# Shaping a nanobody against a PqqD family protein

How can a few antibody loops cover a surface that mixes charge with grease? The target is a PqqD family protein from Chloroflexota, possibly a single domain of it. At the site in question, its helices place acidic residues close to hydrophobic ones, and a strand runs alongside. A binder must displace water here while compensating the polar groups it covers.

Every statement about binding below rests on computed structures and computed outcomes, with no experiment behind it.

Target sequence: MNNYPIIHPGLTWRLLDGEAVIVSPVTGEIRVLNQVGAEIWQMVANDFTFAQIVSAITKQYGLSAKEAESDLSNFLVDLEDRGLISWQK

Starting nanobody: QVKLQESGGGLVQPGESLTLSCAVSVRNFSRFSMGWYRQAPGKQREMVASITSGGTTNYLDSVKGRFTVSRDNTKNTVKLQMNSLKPEDTAIYYCNANLPFVRSDGEYWGQGTQVTVSS

Residues are numbered sequentially along each chain, rather than by an antibody scheme. Each candidate carries one substitution in the nanobody and is compared with the parent sequence, the best design up to that point. The starting nanobody cannot be placed reliably on the target.

## The middle of CDR3

The first candidate carries F101L, exchanging an aromatic ring in CDR3 for a smaller, branched side chain. With the parent's position uncertain, F101 has no known partners. The candidate scores below the parent sequence. Its own placement is also unreliable, so contacts cannot explain the difference.

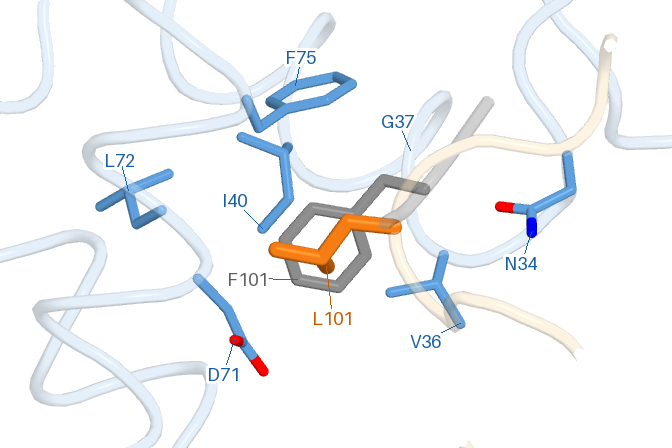
F101L near target N34, V36, G37, I40, D71, L72 and F75, with the old side chain gray, the new one orange and target residues blue. Only one of the repeated predictions is pictured each time, with dashes for its possible hydrogen bonds; the text follows the consensus of the predictions, so the two can differ.

F101I puts isoleucine, which branches closer to the backbone, in place of the same unassigned ring. Predicted binding is weaker, and again no dependable arrangement emerges to interpret. F101 stays.

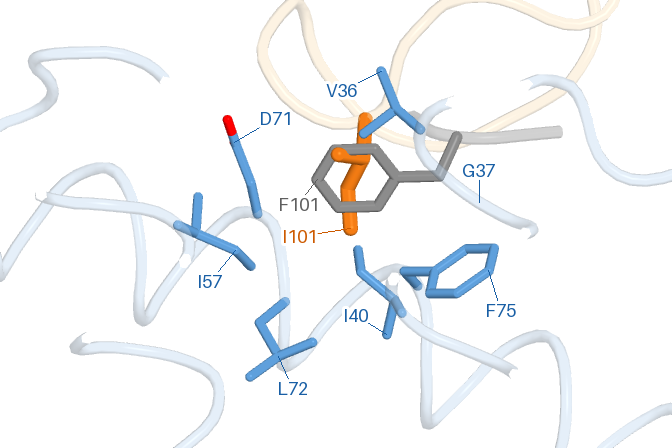
F101I with target V36, G37, I40, I57, D71, L72 and F75.

Further along the loop, D105S removes a negative charge from a residue whose contacts are likewise unknown. This candidate ranks lower. The complex remains undefined, leaving no structural explanation, and D105 is kept.

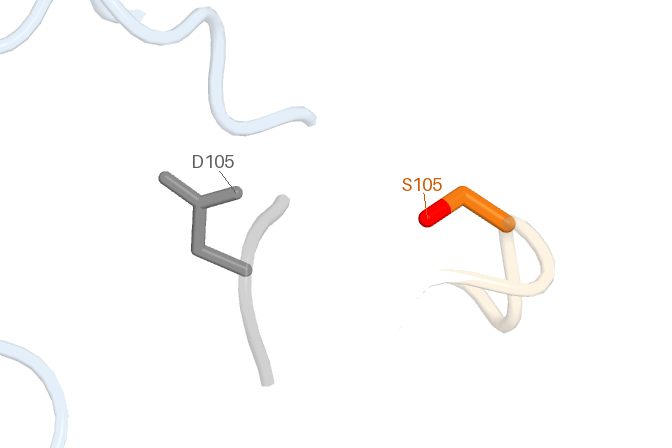
D105S, with the old binder laid onto the new pose and no target residue close enough to draw.

## CDR2 and the start of CDR3

T52H replaces a small CDR2 threonine, which has no established contacts, with an imidazole ring. The candidate scores far above the parent sequence and takes its place. The nanobody now has a defined position, with H52 resting against target E67 and D71 and hydrogen bonding to D71. Histidine offers both a flat surface and a donor for a carboxylate, which plausibly helps settle the loop on this acidic helix.

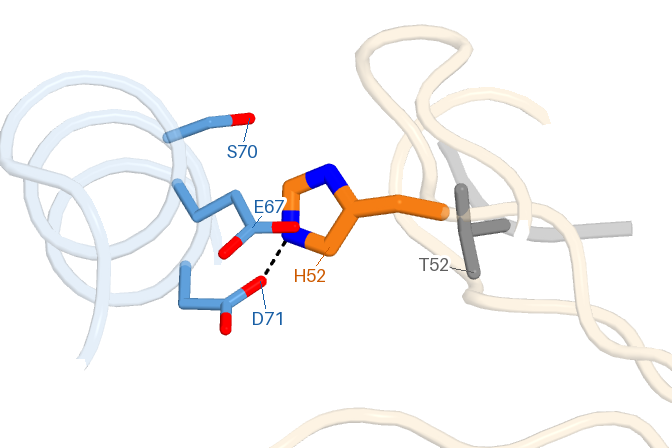
T52H with target E67, S70 and D71.

In this arrangement, binder L99 lies against target N74 and D78. The next substitution, L99P, is predicted to be severely damaging. The binder loses its reliable placement, and the change is dropped. Proline restricts the backbone and removes an amide hydrogen, and directly before binder P100 it may force CDR3 into an unsuitable shape.

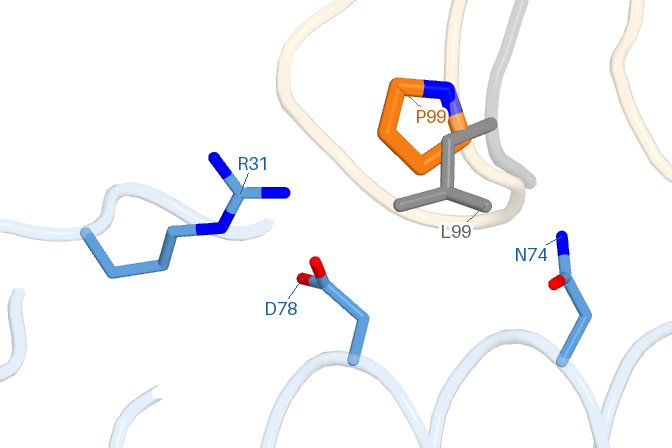
L99P with target R31, N74 and D78.

G54A adds a methyl group to a CDR2 glycine that only grazes target S70. Predicted binding is stronger, so A54 joins the parent sequence. The alanine meets target K66, and nearby binder T56 gains a hydrogen bond to target E67. A methyl can nestle against the hydrocarbon part of lysine, and the less flexible backbone may also help position T56.

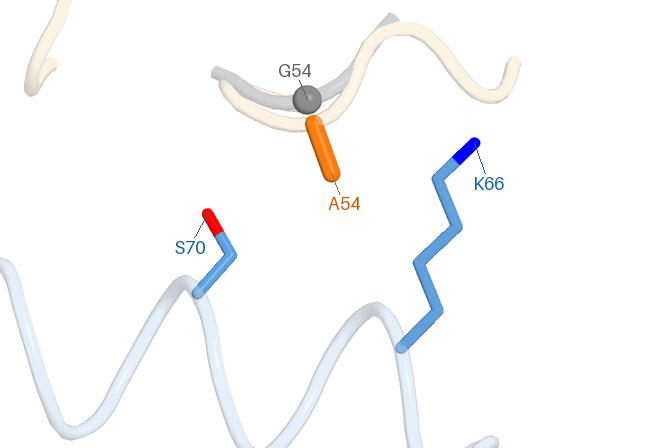
G54A with target K66 and S70.

## CDR3 and the target's strand

Binder G106 makes only a glancing contact with target R31. With G106R, the nanobody is expected to be a weaker binder, and glycine is retained. The new arginine sits near target R31 and R82, both also positive, while binder S104 loses its hydrogen bonds to target R31 and V32. Repulsion probably pushes this stretch of loop out of register with the strand.

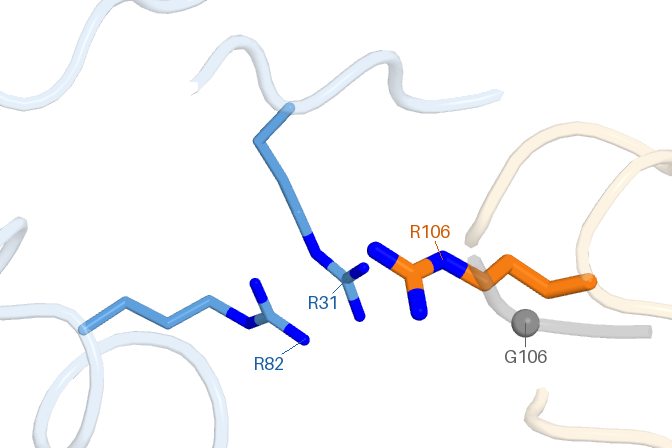
G106R with target R31 and R82.

S104N alters that serine. In the parent, S104 lies against target V32, bonds to the V32 backbone through both its side chain and its main chain, and uses its main chain to bond to target R31. The substitution is predicted to be advantageous and is carried forward. N104 keeps the R31 bond and the V32 contact, and its side chain bonds to the backbone of both target I30 and V32. The amide, a donor and acceptor together, seems well matched to the strand's edge. That apparently outweighs the loss of the main-chain pairing with V32 and of some close contact between binder R103 and target E19.

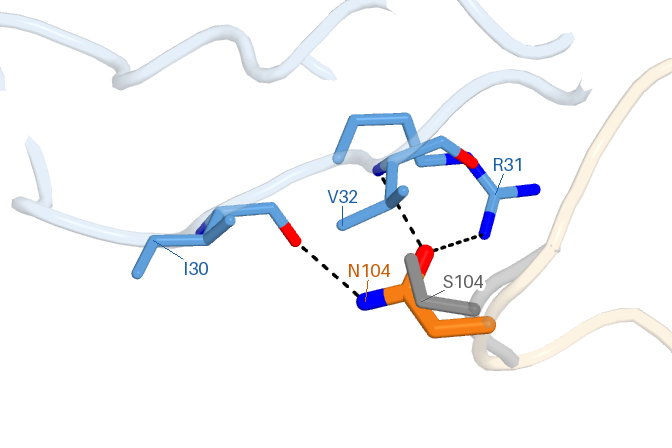
S104N with target I30, R31 and V32.

Next door, binder R103 forms a salt bridge with target E19, touches V32 and pairs with the V32 backbone. R103L is predicted to be tolerated, ranking about level with the parent sequence, which keeps its arginine. Leucine gives up the salt bridge but preserves the backbone pairing and contacts target E19, V32, L33 and N34. The broader contact may offset the lost charge pair, or the shared backbone bond may matter more than either side chain.

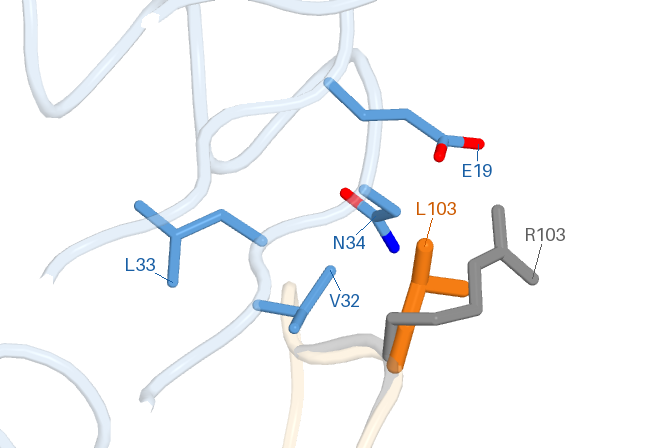
R103L with target E19, V32, L33 and N34.

N104W puts a bulky indole where asparagine bonds to target I30, R31 and V32. This candidate ranks far lower and is discarded. Tryptophan touches target R31, V32, L33 and R82, but the position's hydrogen bonds are gone. Binder V102 also loses contact with target R31, and the binder's own R31, in CDR1, loses its bond to target N74 and its contact with V77. The ring probably displaces the loops, and its added surface cannot replace well-directed polar bonds.

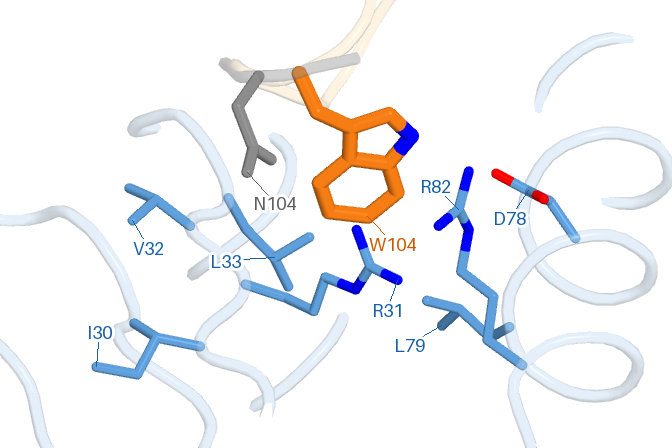
N104W with target I30, R31, V32, L33, D78, L79 and R82.

## The face of the target's helix

Binder H52 rests on target E67 and bonds to D71. H52F keeps a ring there but removes its nitrogens. Predicted binding is much weaker, so histidine stays. F52 still touches E67, yet the D71 bond disappears, as does the bond from binder T56 to E67. A new salt bridge between binder D105 and target R82 does not make up for them. Taken with the original threonine, this suggests that position 52 needs reach and hydrogen bonding together.

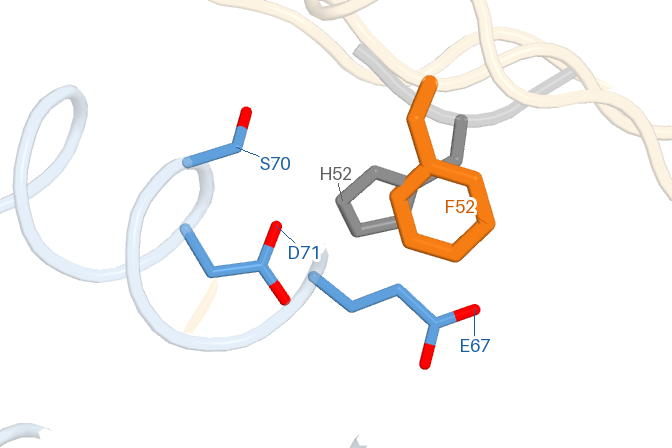
H52F with target E67, S70 and D71.

By now, binder L99 only brushes target R31 and D78. L99F yields what is expected to be a much stronger binder, and it becomes the parent sequence. F99 lies against target N74, F75 and D78, although binder D105 loses a backbone bond to target R31. The broad ring likely fills space that leucine leaves open and reaches the aromatic F75.

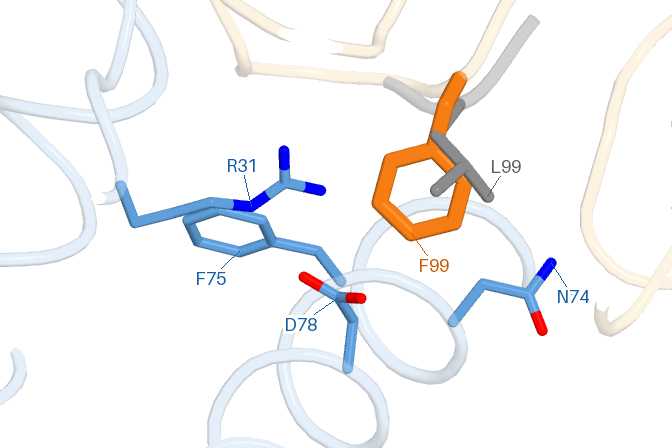
L99F with target R31, N74, F75 and D78.

A54W greatly enlarges the small CDR2 residue that meets target K66. The result scores far below the parent sequence, and A54 remains. Tryptophan spreads across target K66, E67 and S70, but the bond from binder T56 to E67 is lost. Its bulk probably disturbs the close fit of CDR2, so touching more residues brings no benefit.

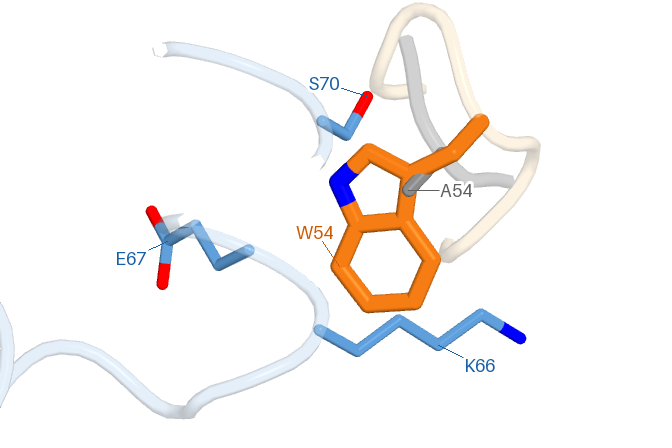
A54W with target K66, E67 and S70.

F99M swaps the ring lying on target N74, F75 and D78 for a flexible, sulfur-containing chain. The candidate ranks lower and is set aside. Of those partners, methionine retains only D78. Since leucine also falls short of phenylalanine, the position appears to reward a flat aromatic shape beyond simple hydrophobicity.

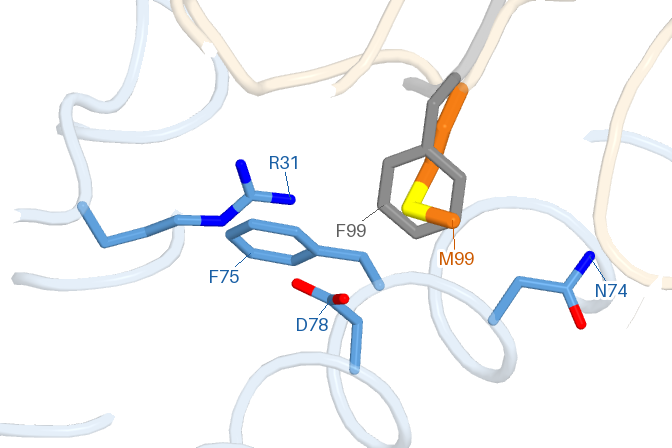
F99M with target R31, N74, F75 and D78.

The hydroxyl of binder S53 hydrogen bonds to target S70 and N74. S53F is predicted to be highly damaging, and serine is kept. Phenylalanine touches the same residues without bonding to them. The disturbance spreads through CDR2: H52 loses contact with target E67, A54 leaves K66, and T56 no longer bonds to E67. A small polar residue here seems to let the whole loop sit close to the helix.

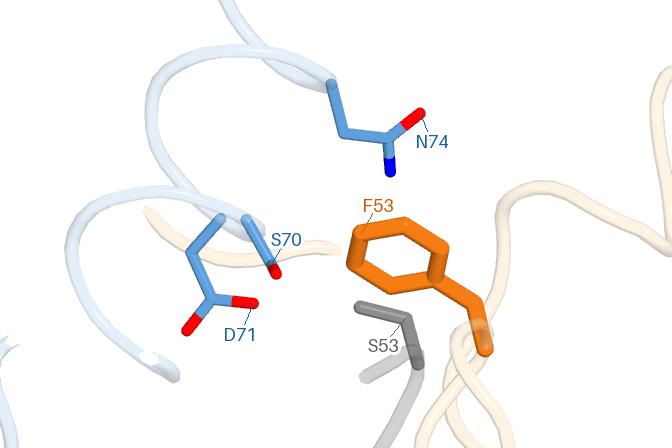
S53F with target S70, D71 and N74.

A54R replaces the methyl beside target K66 with a long, positive side chain. Predicted binding is weaker, leaving alanine in place. R54 contacts target K66, E67 and S70, but brings its charge close to that of K66. Repulsion is a likely contributor, and the tryptophan result suggests that size is also a liability here.

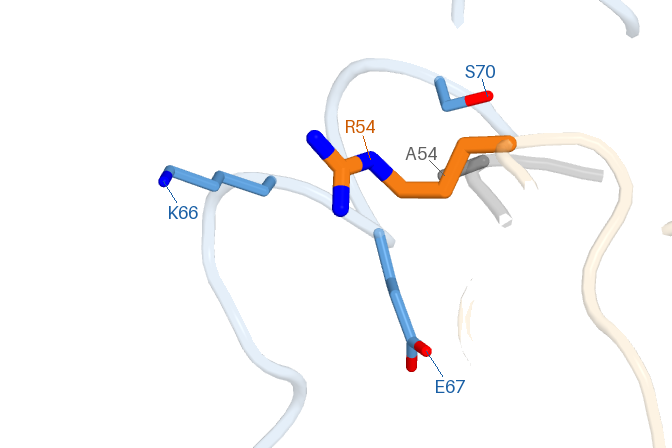
A54R with target K66, E67 and S70.

## Between the target's helices

In the current parent sequence, binder F101 sits among target V36, G37, I40, D71 and F75, and its backbone pairs with that of N34. F101E introduces a carboxylate at this position. The candidate scores far below its parent and is rejected. Glutamate keeps the backbone pairing and touches G37 and F75, but loses V36 and I40 and approaches the like-charged D71. Binder P100 gains a backbone bond to N34 while losing contact with D71. Burying a charge in a largely nonpolar pocket, next to another acid, is probably very costly.

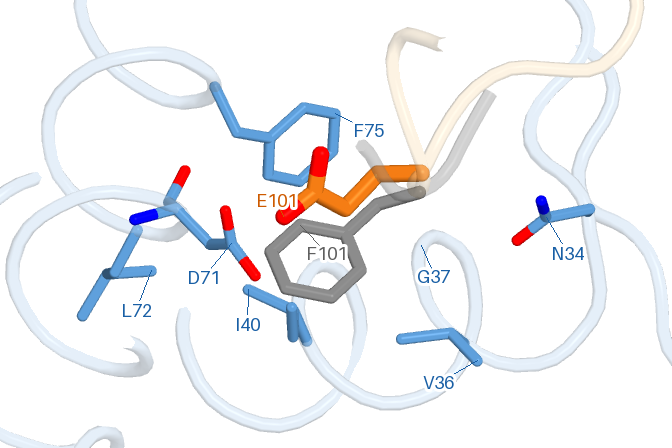
F101E with target N34, V36, G37, I40, D71, L72 and F75.

F101I is now tested on this parent, replacing the ring in that same pocket with a nonpolar, branched chain. The nanobody is expected to be a far weaker binder, and F101 is retained. The complex can no longer be modelled reliably, so there are no new contacts to read. Together with the earlier leucine and isoleucine candidates, this suggests that the pocket needs the size and shape of the ring.

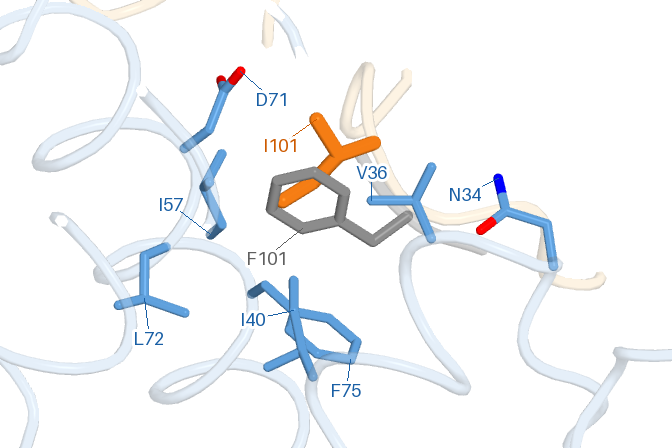
F101I with target N34, V36, I40, I57, D71, L72 and F75.

## The assembled interface

The best design overall combines T52H, G54A, L99F and S104N. It scores far above the starting nanobody, and its interface is predicted with confidence.

Final nanobody: QVKLQESGGGLVQPGESLTLSCAVSVRNFSRFSMGWYRQAPGKQREMVASIHSAGTTNYLDSVKGRFTVSRDNTKNTVKLQMNSLKPEDTAIYYCNANFPFVRNDGEYWGQGTQVTVSS

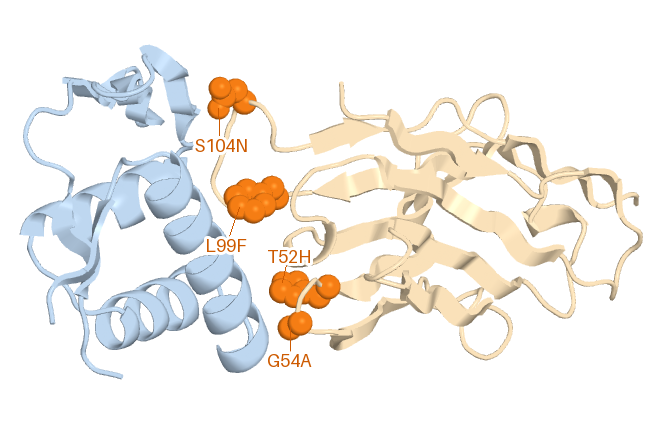
The whole final complex, with the target pale blue, the binder pale orange and the side chains that differ from the start as orange spheres.

## What this target asks of a binder

The predictions favor an aromatic core in CDR3. Binder F101 occupies the pocket lined by target V36, G37, I40 and F75, while F99 covers N74, F75 and D78. Between and beside them, P100 touches target D71, and V102 touches target R31 and F75.

Along the strand, they favor backbone recognition. Asparagine at binder position 104 bonds to target I30, R31 and V32, while position 103 pairs with the V32 backbone and accepts either arginine or leucine.

On the acidic helix, they favor a compact, mostly polar CDR2: histidine at 52 for target D71, serine at 53 for S70 and N74, and alanine at 54 against K66, with T56 bonding to E67. In CDR1, binder R31 contacts target N74 and V77 and forms a salt bridge with D81, though no candidate tests its importance.

The predictions disfavor large aromatic rings at binder positions 53, 54 and 104, a ring without a donor at 52, proline at 99, and aliphatic replacements for F99 or F101. They also disfavor pairing like charges: arginine at 54 near target K66, arginine at 106 near target R31 and R82, and glutamate at 101 near target D71.